Designing a minibinder against an iron-containing alcohol dehydrogenase

The site on this iron-containing alcohol dehydrogenase from Enterobacteriaceae posed a problem of mixed chemistry. Its largely helical surface placed aromatic and aliphatic side chains beside charged ones, and an 81-residue minibinder had to accommodate both. Every structure and binding effect described here was computed rather than measured.

Target sequence: MAIGQEITALYGIDHARTLAIVMPALWRLCKKEKAEKLAQYGARVWNIPESDSEKMADEAINATVEFFEQMGVKTRLSDYGLGAEDISAVIGKLKEHGHIALGEHGKITAEVAETILNMAL

Starting binder: PPPFLFFLSFLKSGNPGLALVVPVILEKLVDLDDDDEDEEEVEEYVDEVKEEAKEVAKENGDVSEEDIDSIISVLKELIRS

Structure prediction before any mutation:
């Protein structure tokens, strides 16, 4: 994931750890589009008994975050001392490296990236 | 092994490297959510995920290949069903 790679480049945070920060926020943002996949994941991996697919997706994301926290893997930018000014720096690097574009397939907008990063504070 | 028992085994191990393999696998799981029926493409993707997980494990702790293979088995079940 490009967002996580730029966090690693700027702050030296291990790439797998940056995924644990950004992935829950990305999943929450895309929950409606991915609700069936996330619900399947929640049922099969976490044995969650919820029948509503969007609520199951929420519970699956929450279980994933709780698992990371139980294992000592932090899930928030603030856990690494990063705040709103660091979000601007990450966005700047995403632009510099060509990972942000207006409407290009396979790339995200600056607004989407900022939303993801603010959700991960 | 059943997928939820596999994650309980992760908790018992307390291995930081094992915990860090999971985000890598989960990221790849979401990317491979289409209905592709090409067995060769799926197996090639699974092999890529396995190699990436091994690199993370080496950098972040001592994680057995058996644990990595178990994680990959879970991923394959989620993709193929």
């Amino acid at each position: 994931m490009a967002i996580g790679q730029e966090i690693t480049a700027l702050y030296g945070i291990d790439h797998a750890r940056t995924l644990a920060i950004v992935m829950p926020a990305l999943w929450r943002l895309c929950k409606k589009e991915k609700a069936e996949k996330l619900a399947q994941y929640g049922a099969r991996v976490w044995n969650i008994p919820e029948s509503d697919s969007e609520k199951m997706a929420d519970e699956a994301i929450n279980a994933t975050v709780e698992f990371f926290e139980q294992m000592g893997v932090k899930t928030r930018l603030s856990d690494y001392g990063l705040g709103a000014e660091d979000i601007s720096a990450v966005i700047g690097k995403l632009k510099e490296h060509g990972h942000i574009a207006l409407g290009e397939h396979g790339k995200i907008t600056a607004e989407v990236a900022e939303t993801i990063l603010n959700m991960a504070l | 092994p059943p997928p939820f028992l596999f994650f309980l085994s992760f908790l018992k191990s307390g291995n930081p490297g094992l915990a860090l393999v999971v985000p890598v696998i989960l990221e790849k799981l979401v990317d491979l959510d289409d209905d592709d029926e090409d067995e060769e493409e799926v197996e090639e993707y699974v092999d890529e995920v396995k190699e990436e997980a091994k690199e993370v494990a080496k950098e972040n702790g001592d994680v057995s290949e058996e644990d990595i293979d178990s994680i990959i088995s879970v991923l394959k079940e989620l993709i193929r069903s």

Residues are the binder's unless assigned to the target. Each trial edited the working design, meaning the best design up to that point.

Trial 1. L29→E/V56→F/L78→I: predicted binding held about steady. In helix 4, I78 kept the old leucine's contact with target R44 and added target V45. In helix 3, F56 gave up packing on target A16 and only grazed target R17, while E29 in helix 2 scarcely reached target K37. Small gains and losses may have cancelled, and the edits were set aside.

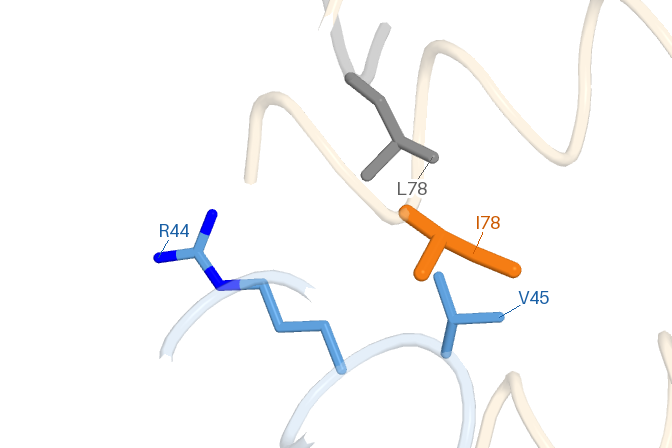
L78→I beside target R44 and V45, with the old binder laid onto the new pose (old side chain gray, new orange, target residues blue). Each close-up shows one of several predicted models, with close polar atoms joined by dashes; only those that persist from model to model count as bonds in the text.

Trial 2. The A19→Q/L20→Q/V74→A variant was predicted to lose much of its affinity, and no reliable pose emerged. In helix 2, A19 had rested on target M71, and L20 on target A16, R17 and V73. Polar amides probably suited this largely nonpolar patch poorly, although shortening V74, which lay off the interface, could also have disturbed the fold. The edits were dropped.

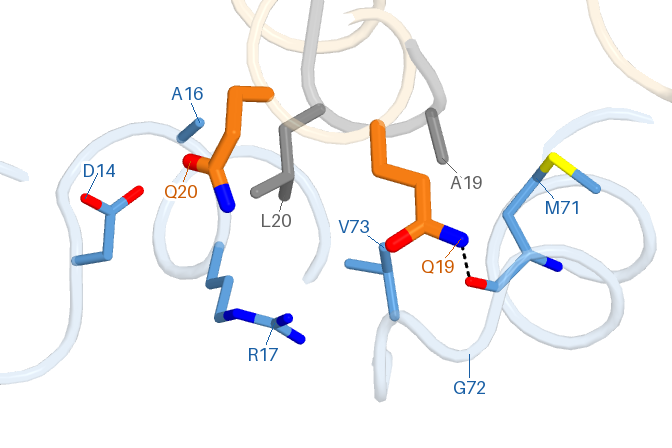
L20→Q and A19→Q near target A16, R17, M71 and V73.

Trial 3. P1→N left the design about equally good as a predicted binder. Neither residue made steady target contact from the N-terminus, and the loss of a hydrogen bond between S81 and target R44 had little apparent cost. Proline stayed.

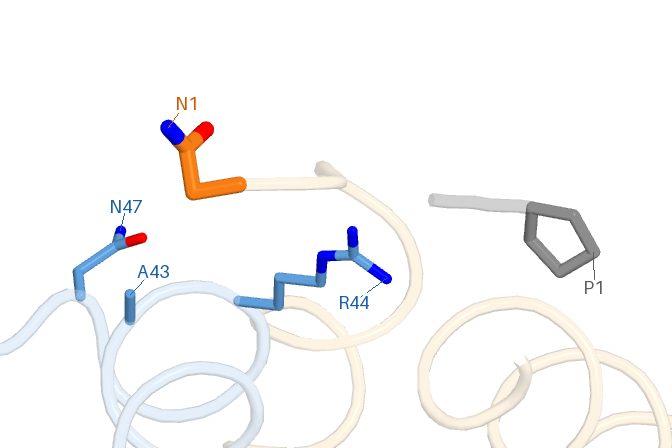
P1→N near target R44 and N47, with the old binder laid onto the new pose.

Trial 4. With P23→K/E59→A/E77→Y, the binder ranked far below the working design in predicted binding and could not be placed confidently. P23 in helix 2 had lain against target F68, where burying a charged lysine would plausibly be costly. Alanine removed a like charge near target D14, and E77 had only brushed target R44. The effects could not be separated, and none of the edits was kept.

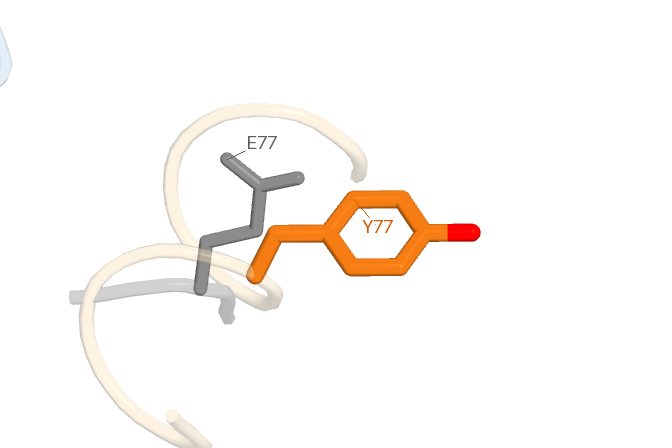
E77→Y, with the variant laid onto the earlier design's pose and no target residue close enough to be drawn.

Trial 5. After E27→K, the binder showed a loss in computed affinity and had no dependable pose. The glutamate, in helix 2, had packed against target M1 and L19. This single edit suggested that a positive charge suited those neighbours less well than a negative one, though the contacts did not reveal why. It was discarded.

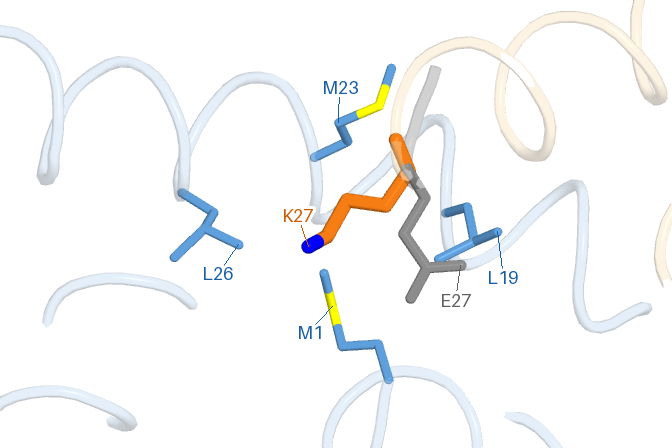
E27→K beside target M1, L19, M23 and L26.

Trial 6. P3→A/V30→I/E77→N: predicted binding improved. At the end of helix 2, V30 had touched only target W27, whereas isoleucine also reached target K37, L38 and Y41. Positions 3 and 77 remained at the fringe near target R44, and P1 came to rest on target N47. Fuller nonpolar packing at position 30 was a likely, though untested, explanation. All three edits entered the working design.

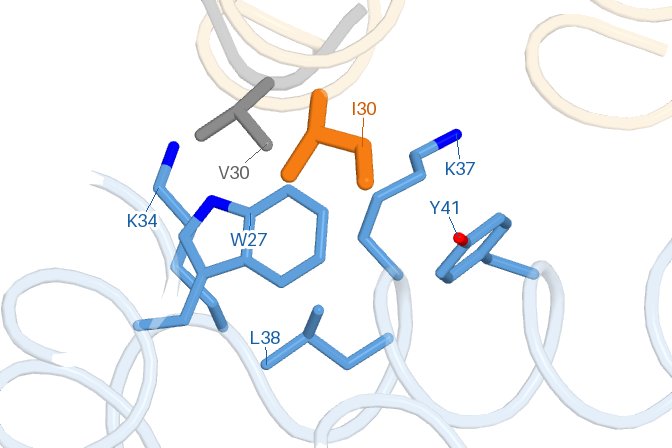
V30→I among target W27, K37, L38 and Y41.

Trial 7. The L5→E/F7→L/V22→L variant was predicted to keep roughly the same affinity. In helix 1, F7 had spanned target V45, W46 and F67, but leucine retained only target V45, which F4 now also touched. L22 in helix 2 held target F67 but lost target F68, and position 5 stayed off the interface. The thinner contacts did not explain the unchanged outcome. The edits were not adopted.

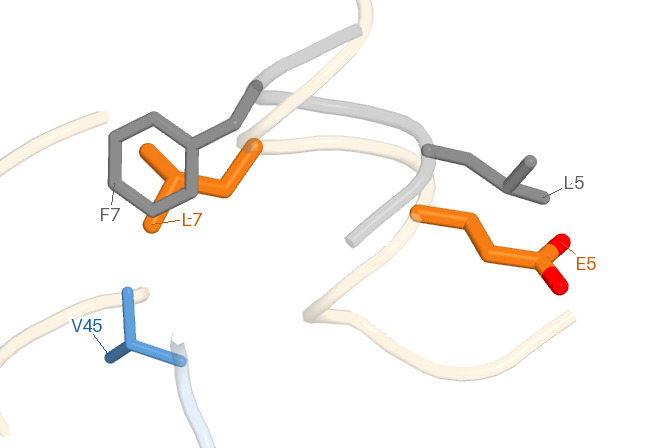
F7→L and L5→E with target V45, the old binder laid onto the new pose.

Trial 8. P16→I/P23→V/E27→W made the design a stronger predicted binder. All three lay along helix 2. I16 packed on target G72, where proline had only skimmed target M71. V23 kept target F68 and added target L19 and A20. W27 traded the glutamate's hydrogen bond to the backbone of target M1 for broad contact with target M1, L19, M23 and L26. Greater nonpolar burial probably helped, as might the removal of helix prolines. The edits were carried forward together.

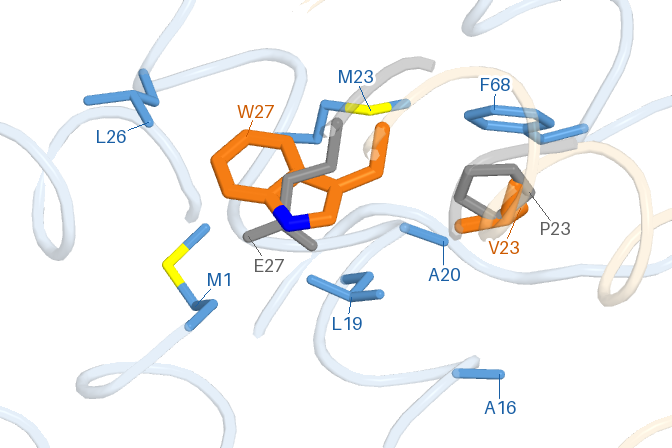
P23→V and E27→W near target M1, L19, A20, M23, L26 and F68.

Trial 9. With P1→N, the binder ranked above the working design in predicted binding. Proline had been only loosely touching target N47, and asparagine packed against it, while L26 regained contact with target W27. The same edit had been neutral in trial 3, so the intervening edits had presumably positioned the terminus where an amide could be useful. N1 was retained.

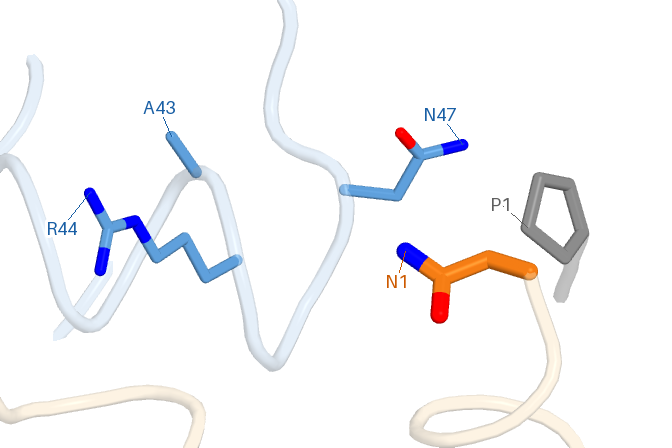
P1→N beside target A43, R44 and N47.

Trial 10. After V23→I, the binder showed a loss in predicted affinity. Isoleucine kept valine's contacts with target L19, A20 and F68 and added target M23, but I79 in helix 4 lost target Y41. The extra methylene may have overfilled a snug space and displaced the binder. Valine stayed.

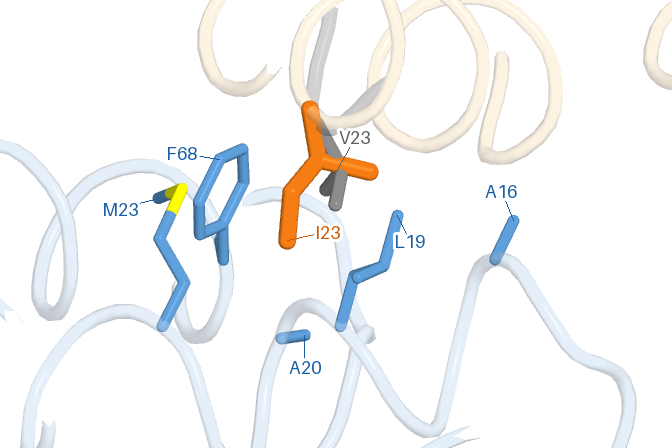
V23→I among target L19, A20, M23 and F68.

Trial 11. F4→L/V22→L/D31→L: predicted binding deteriorated sharply. F4 in helix 1 had packed on target W46, whereas leucine made no steady contact. L22 added target F68 to target F67. In the loop after helix 2, L31 replaced an acid near target K34 and made only glancing contacts, and I79 lost its hold on target K37 and Y41. Since trial 7 had tolerated L22, the lost ring and lost charge were the likelier causes. The edits were rejected.

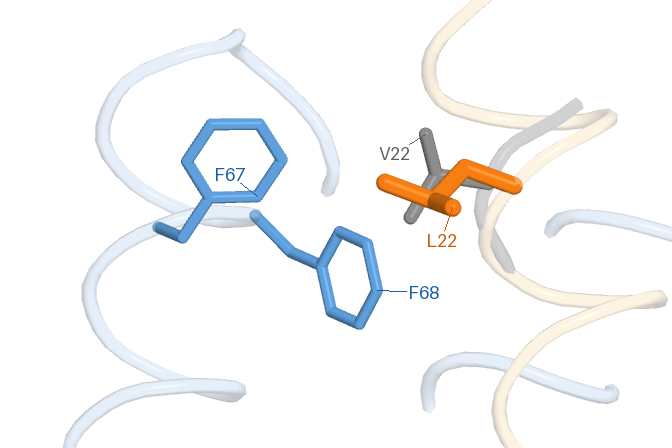
V22→L beside target F67 and F68.

Trial 12. The I16→W/L26→W/L78→H variant was predicted to lose a great deal of affinity. W16 left target G72 and spread across target A16, R17, F68, M71 and V73. W26, in helix 2, exchanged target F68 for target K37 and L38. H78 hydrogen-bonded to target R44 but lacked leucine's packing. The pose shifted, and F7 and F10 both lost target F67, suggesting that the bulky rings had pushed the binder out of register. Nothing was carried forward.

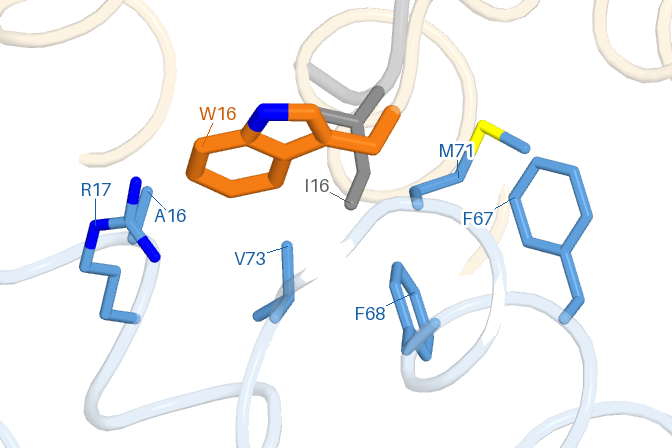
I16→W near target A16, R17, F68, M71 and V73, with the old binder laid onto the new pose.

Trial 13. L32→E left the design a weaker predicted binder. This loop leucine had lightly touched target K37, but glutamate instead grazed target E104, a like charge. I30 and D31 gained hydrogen bonds, while I79 lost its backbone bond to target K37. Repulsion or loop rearrangement might have been responsible, but such faint contacts settled neither. Leucine stayed.

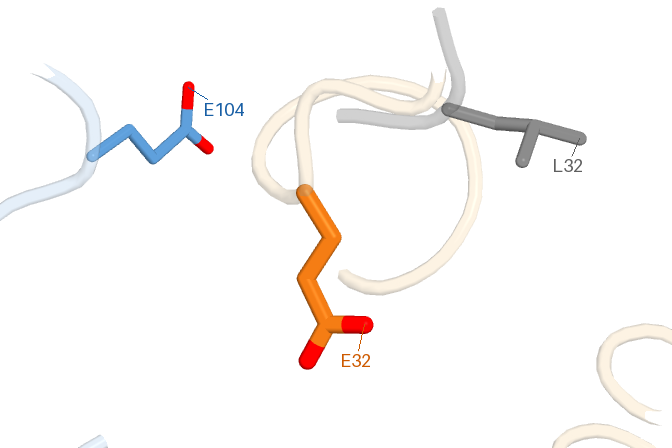
L32→E near target E104, with the old binder laid onto the new pose.

Trial 14. With L20→F/V23→I/E59→R, the binder ranked far below the working design in predicted binding. F20 reached the same target residues as leucine, and I23 lost target A20. R59 in helix 3 turned a like-charge pairing into a salt bridge with target D14, yet this did not rescue the variant. I23 had already been unfavorable alone, and the ring at position 20 may have added crowding. The edits were dropped.

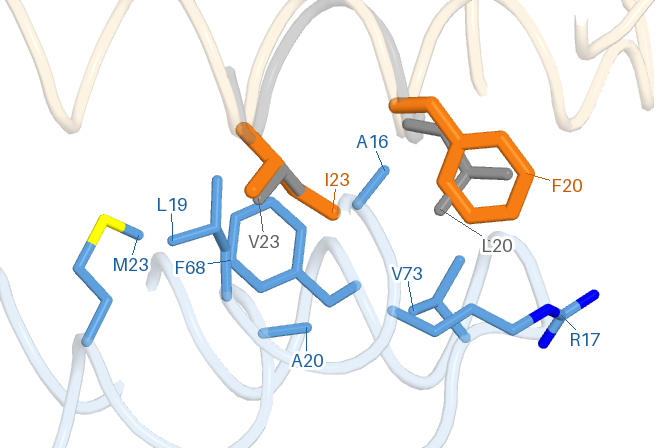
V23→I and L20→F near target A16, R17, L19, A20, F68 and V73.

Trial 15. After A19→L/L32→I/E59→P, the binder showed a large loss in computed affinity. L19 extended beyond target M71 to target F67, F68 and V73, while F7 and F10 lost target F67, as though leucine had wedged them away. I32 and P59 made no steady target contact, and proline could also have disrupted helix 3. The working design was unchanged.

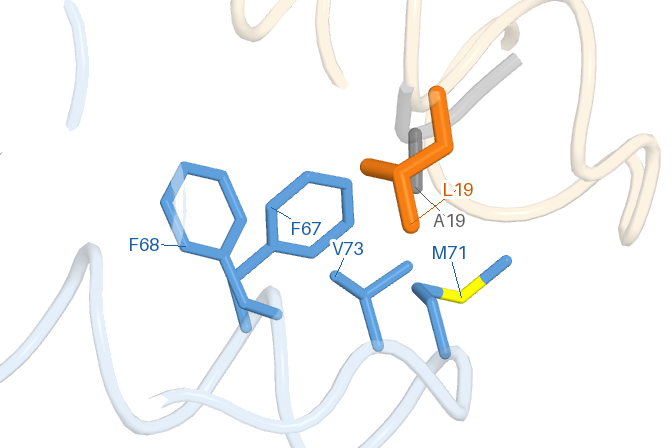
A19→L among target F67, F68, M71 and V73.

Trial 16. V22→L/L78→T/I79→L: predicted binding improved. L22 packed on target F68 as well as target F67. The smaller T78 gave up target V45 but kept its packing and backbone hydrogen bond with target R44. L79 stayed on target Y41 without the backbone bond to target K37. L22 had also appeared in a neutral and a much weaker variant, so the gain may have depended on accompanying changes in helix 4. All three edits were adopted.

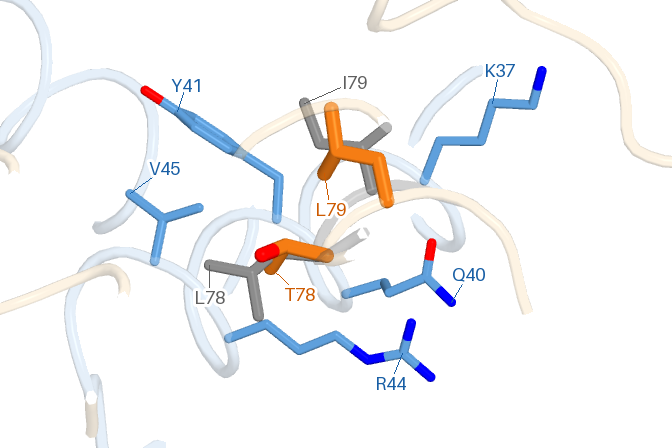
I79→L and L78→T near target K37, Y41, R44 and V45.

Trial 17. The F7→L/G17→S/D31→L variant was predicted to lose much of its affinity. L7 exchanged target V45 for target W46, F10 lost target F67, and position 17 stayed off the interface. L31 packed on target W27 and K34 but forfeited the aspartate's salt bridge to that lysine. F7→L had been tolerated in trial 7, whereas both variants carrying D31→L fared badly, pointing tentatively to the lost acid. The edits were discarded.

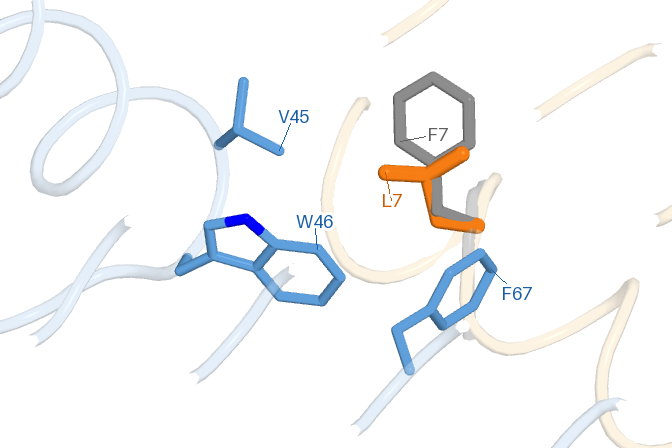
F7→L beside target V45, W46 and F67.

The best design came from trial 16 and combined the edits of trials 6, 8, 9 and 16. Its predicted binding was far better than that of the start, and its interface was modelled with confidence.

Final binder: NPAFLFFLSFLKSGNIGLALVLVVILWKLIDLDDDDEDEEEVEEYVDEVKEEAKEVAKENGDVSEEDIDSIISVLKNTLRS

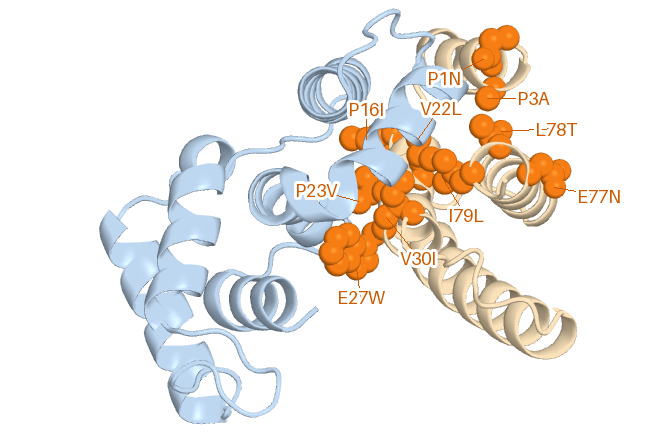
The final complex, with the target pale blue, the binder pale orange and side chains that differ from the start as orange spheres.

The predictions favored a closely fitted nonpolar face with polar edges. Helix 2 carried the centre, with small A19 on target M71, aliphatic I16 and L20 around target V73, L22 and compact V23 on target F68, and a broad tryptophan at position 27 over target L19 and M23. L26, I30 and L79 supplied aliphatic packing on target Y41. From helix 1, aromatic F4, F7 and F10, together with L11, covered target V45, W46, F67 and M71. At the edges, the favored design had an amide at position 1 hydrogen-bonding to target R44 and N47, an acid at 31 pairing with target K34, and the backbone of T78 bonding to target R44.

The predictions disfavored isoleucine at 23, lysine at 27 and glutamate at 32, each tested alone. Combined edits warned less certainly against polar side chains at 19, 20 and 23, added bulk at 16, 19, 20 and 26, and leucine at 4 or 31. Throughout, extra contacts did not by themselves ensure better predicted binding, particularly when neighbouring residues lost theirs.